# Side-chain swaps in a nanobody against a whipworm protein

The target is the macrophage migration inhibitory factor homolog of Trichuris trichiura.

Target sequence: MPIFTFSTNVPSENISVDFLKSTSKLIAGMLGKPESYVAVHINGGQKITFGGTDAPAGFGQLLSLGGVGGEKNRSHSAKLFKHLTDGLGIPGNRMYINFVDMRGSDVGYNGSTF

Starting nanobody, numbered sequentially along the chain: QVQLQESGGGLVQAGGSLRLSCVASGRIDDDYDMVWFRQAPGKERKFVAAIERHVPFYAESVKGRFTISRDNAKNTVHLQMNSLKPEDTAVYYCHSLDLRTGDKYWGKGTQVTVSS

All structures and binding changes described here come from computation, and none is an experimental observation.

1. The first candidate carries His54Lys in CDR2, where histidine rests against target Phe114 and hydrogen-bonds to the backbone of target Thr113. Predicted binding is essentially unchanged, and the starting design remains the parent sequence. Lysine keeps both contacts and adds a hydrogen bond to the Phe114 backbone, so either polar side chain seems to serve.

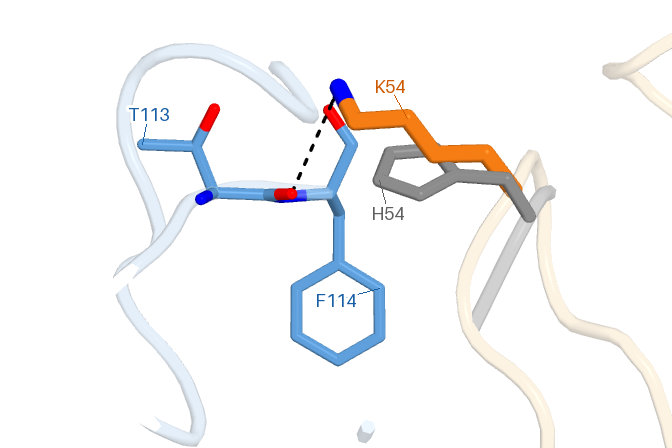
His54Lys beside target Thr113 and Phe114, with the old side chain gray, the new one orange and target residues blue. Throughout, dashed lines are the polar contacts of just the one model drawn; the text counts only contacts that most of the models share.

2. Phe57Tyr adds a hydroxyl to a CDR2 ring that lies against target Tyr37, Tyr109 and Phe114. The swap is predicted to be harmless but brings no advantage, and phenylalanine stays. Tyrosine still meets Tyr37 and Phe114, and losing Tyr109 apparently costs little.

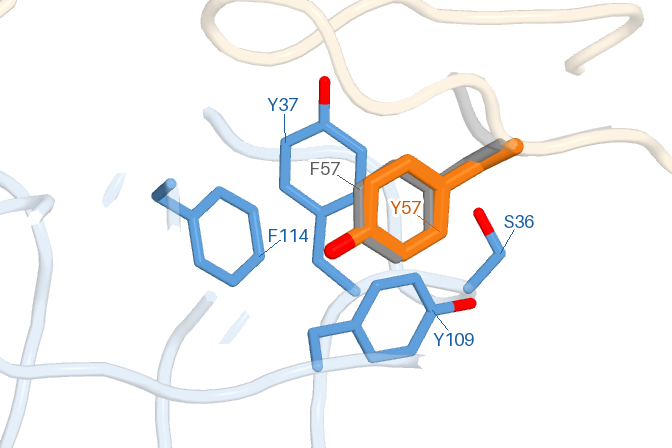
Phe57Tyr with target Ser36, Tyr37, Tyr109 and Phe114.

3. Phe57Ile replaces the same ring, among the same three target aromatics, with a branched aliphatic group. Predicted binding is stronger, and this candidate becomes the parent sequence. Isoleucine touches target Ser36 and Tyr37, while binder Val55 gains a backbone hydrogen bond with Tyr37. Binder Val35 and Glu52 lose packing against target Pro34 and Met1, respectively. The smaller side chain may let CDR2 settle more comfortably around Tyr37.

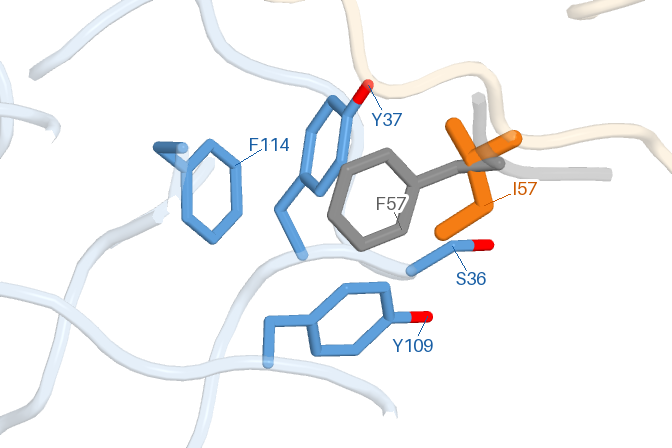
Phe57Ile with target Ser36, Tyr37, Tyr109 and Phe114.

4. Arg53Asn shortens a CDR2 residue that contacts target Gly104 and Phe114 and hydrogen-bonds to the latter's backbone. Computed binding goes down sharply, so arginine is retained. The model finds no reliable placement for this nanobody. Asparagine plausibly lacks the reach or the charge that suits this site.

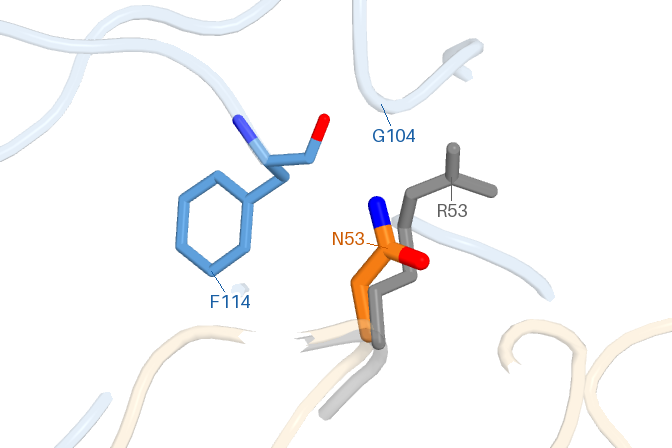
Arg53Asn near target Gly104 and Phe114.

5. In CDR3, Leu97Tyr enlarges a residue that only grazes target Leu31, Gly32 and Lys33. The result is a predicted loss, and the swap is dropped. The binding arrangement becomes uncertain, perhaps because a rigid ring needs more room than leucine occupies.

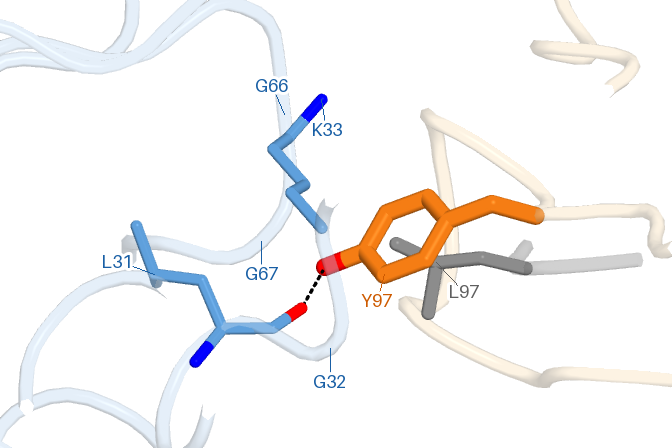
Leu97Tyr with target Leu31, Gly32, Lys33, Gly66 and Gly67.

6. Glu52Asp removes one methylene from a well-connected CDR2 residue. Glutamate forms a salt bridge with target Lys33, hydrogen-bonds to the backbone of target Met1, makes a backbone hydrogen bond with Tyr37, and lies against Tyr37, Leu65 and Phe114. Predicted binding is much weaker, and the parent sequence stands. No dependable complex emerges. Since the charge is preserved, the likely problem is that the shorter carboxylate cannot reach both Lys33 and Met1.

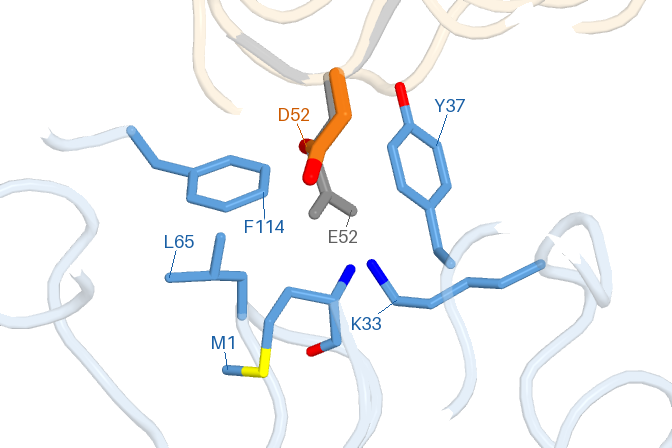
Glu52Asp, laid onto the parent sequence's pose, with target Met1, Lys33, Tyr37, Leu65 and Phe114.

7. Val55Thr exchanges a methyl for a hydroxyl in CDR2, where valine nestles against target Tyr109 and Phe114 and has a backbone hydrogen bond with Tyr37. This is predicted to be very harmful and is not kept. The model cannot place the variant with confidence. Threonine is nearly valine's shape, which suggests that the aromatic surface disfavors a polar group.

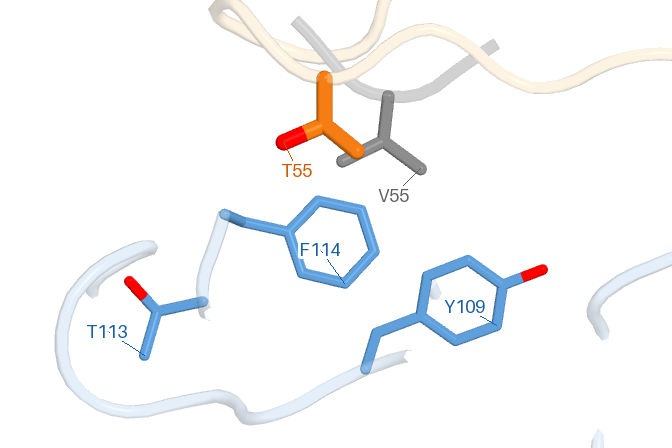
Val55Thr with target Tyr109, Thr113 and Phe114.

8. Thr101Asn alters a CDR3 residue that just brushes target Lys72. Computed binding holds about level, leaving the parent sequence as it is. Asparagine has no lasting contact with the target, although binder Val35 regains target Pro34. This position appears peripheral.

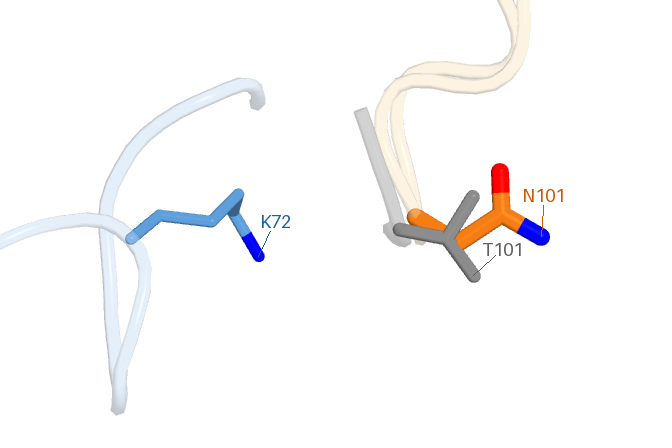
Thr101Asn near target Lys72.

9. Val55Arg puts a long, charged side chain where valine meets target Tyr109 and Phe114. A large predicted loss follows, and valine stays. There is no trustworthy pose to inspect, but the result agrees with threonine's in suggesting a site suited to a compact nonpolar group.

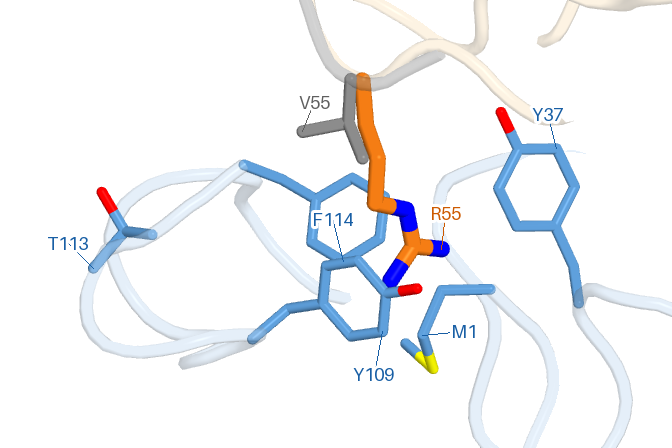
Val55Arg, laid onto the parent sequence's pose, with target Met1, Tyr37, Tyr109, Thr113 and Phe114.

10. Ile51Leu moves the branch point of a CDR2 residue with only marginal contact to target Tyr37. Computed binding falls steeply, and the candidate is set aside. Its position on the target is unresolved, and so faint a contact does not explain the loss. Isoleucine may instead support the loop that presents binder Glu52.

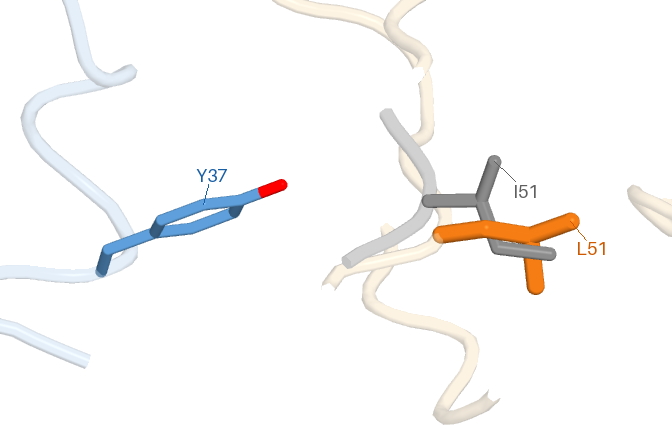
Ile51Leu near target Tyr37.

11. Val55His offers an imidazole in place of the valine lying against target Tyr109 and Phe114. Predicted binding is far weaker, so the parent sequence is unaltered. Again no convincing complex forms in the model. Threonine, arginine and histidine differ widely in size but are all more polar than valine, which is the likeliest common cause.

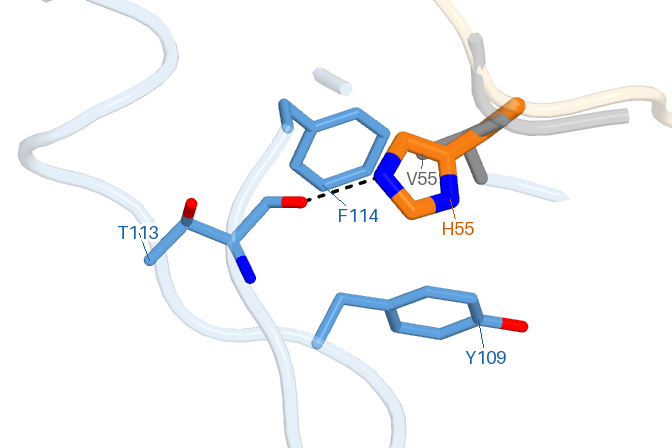
Val55His with target Tyr109, Thr113 and Phe114.

12. Gly102Arg adds a side chain at a CDR3 position that scarcely meets target Lys72. The swap is predicted to be harmful, and glycine remains. Yet arginine hydrogen-bonds to the backbone of target Met30 and contacts target Gly67 and Lys72, while binder Val35 recovers target Pro34. Repulsion from Lys72, or the loss of glycine's backbone freedom, may outweigh these additions.

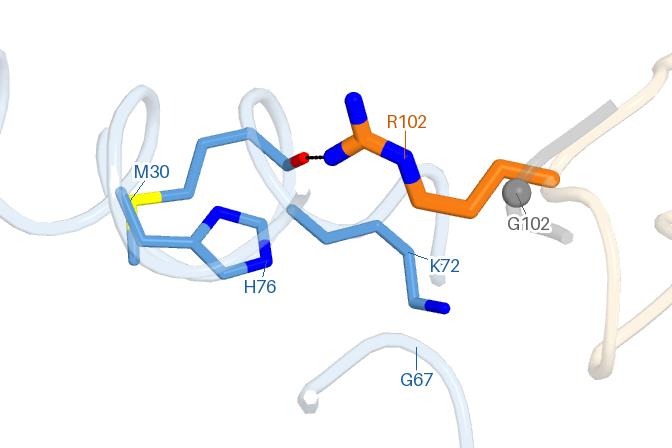
Gly102Arg with target Met30, Gly67, Lys72 and His76.

13. Ala50Gly removes a CDR2 methyl group that lightly touches target Pro34 and Tyr37. Computed binding goes up, and the swap joins Phe57Ile in the parent sequence. Glycine itself only skims Tyr37, but binder Val35, Phe47 and Ile57 gain packing on target Pro34, Tyr37 and Tyr109, respectively. Binder Glu52 gives up target Leu65 and its backbone hydrogen bond with Tyr37, and binder Arg53 leaves target Gly104. The freed space probably lets neighboring nonpolar side chains close in.

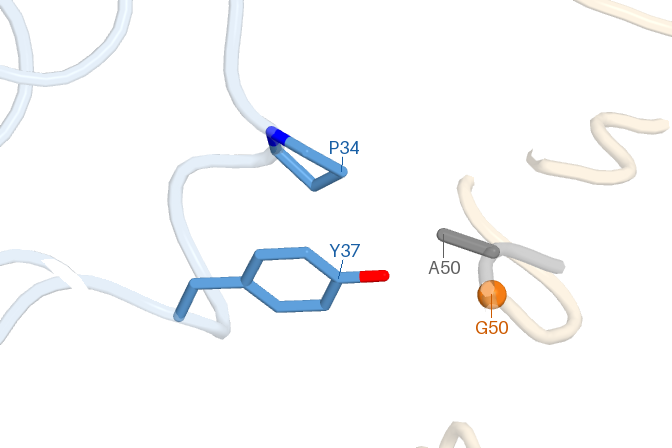
Ala50Gly beside target Pro34 and Tyr37.

14. Arg53Phe replaces an arginine that, in the current pose, makes glancing contact with target Leu65, Gly66 and Met102. Predicted binding is weaker, and the swap is not adopted. The ring does settle against target Leu65, Gly104 and Phe114, so lost packing is not the explanation. As with asparagine, the absence of a long, positively charged side chain may matter.

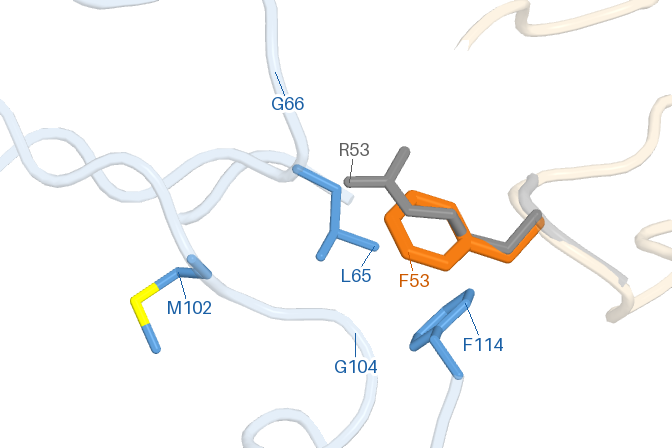
Arg53Phe with target Leu65, Gly66, Met102, Gly104 and Phe114.

15. Lys104Gln removes a positive charge from CDR3, at a residue in faint contact with target Gly29 and Gly32. It is predicted to be helpful and enters the parent sequence. Glutamine only grazes Gly32, but binder Leu97 now packs against target Lys33. Reduced repulsion near that lysine could allow CDR3 to approach more closely.

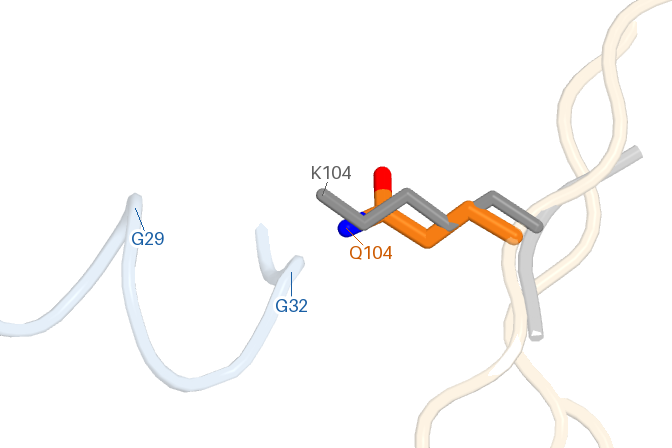
Lys104Gln near target Gly29 and Gly32.

16. Arg53Leu substitutes an aliphatic group for the arginine, which now rests on target Phe114. The predicted loss is large, and arginine is kept. Leucine turns up against target Ala78 and Lys82, and binder Ile57 loses target Tyr109, suggesting that the nanobody has shifted to another surface. With three uncharged replacements faring worse, arginine's charge or reach may help fix the orientation.

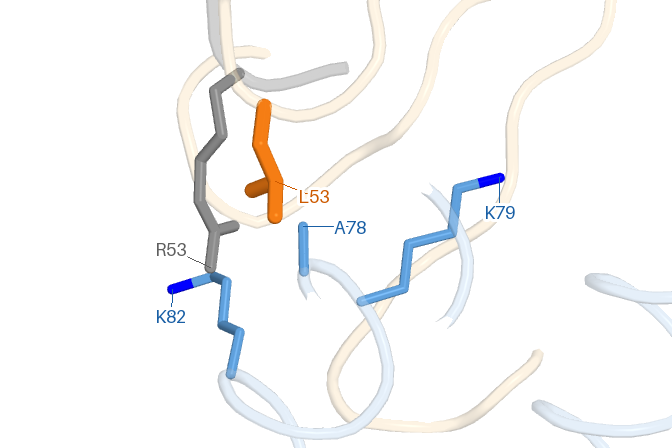
Arg53Leu with target Ala78, Lys79 and Lys82, the parent sequence being laid onto the variant's pose.

17. Ile57Leu exchanges isomers at a position packed against target Tyr37 and Tyr109. Computed binding goes down, and isoleucine is retained. Leucine touches the same two residues, so the contacts do not explain the difference. Isoleucine's branch near the backbone may give a better fit than either leucine or the aromatic rings.

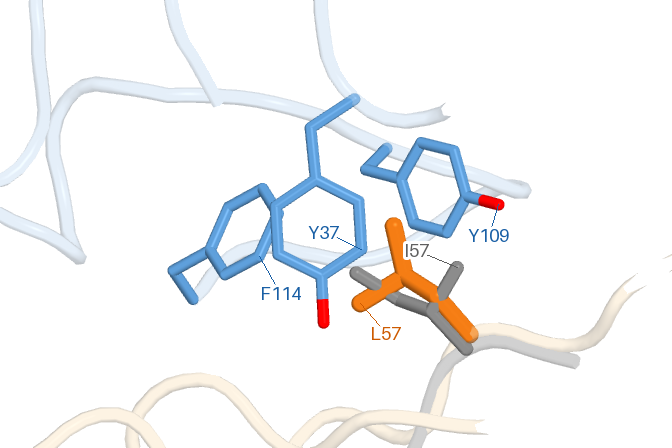
Ile57Leu with target Tyr37, Tyr109 and Phe114.

The best design is candidate 15, which combines Ala50Gly, Phe57Ile and Lys104Gln. Its predicted binding is much stronger than that of the starting nanobody, and its modelled interface is of moderate confidence.

Final sequence: QVQLQESGGGLVQAGGSLRLSCVASGRIDDDYDMVWFRQAPGKERKFVAGIERHVPIYAESVKGRFTISRDNAKNTVHLQMNSLKPEDTAVYYCHSLDLRTGDQYWGKGTQVTVSS

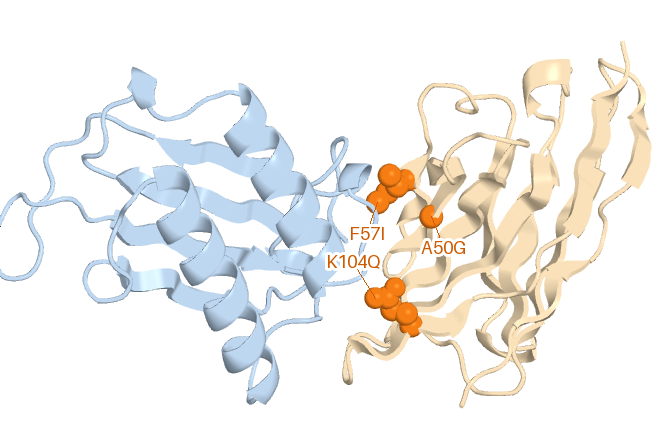
The final complex, with the target pale blue, the nanobody pale orange and the side chains that differ from the start as orange spheres.

The predictions favor a binder whose CDR2 carries the interface. Glutamate at 52 has the length to engage target Met1 and Lys33, and the latter also pairs with binder Asp33. The target's aromatic patch of Tyr37, Tyr109 and Phe114 suits compact nonpolar partners, namely valine at 55 and isoleucine at 57. Glycine at 50 appears to leave room for binder Val35 and Phe47 around target Pro34 and Tyr37. Isoleucine is preferred at 51 and arginine at 53, while 54 accepts histidine or lysine.

In CDR3, binder Leu97 lies against target Gly32 and Lys33, and binder Leu99 and Arg100 make backbone hydrogen bonds with target Gly67 and Lys72. The model prefers glycine at 102 and neutral glutamine at 104, and tolerates asparagine at 101. It disfavors a shorter acid at 52, polar groups at 55, the uncharged residues tried at 53, leucine at 51 or 57, tyrosine at 97 and arginine at 102.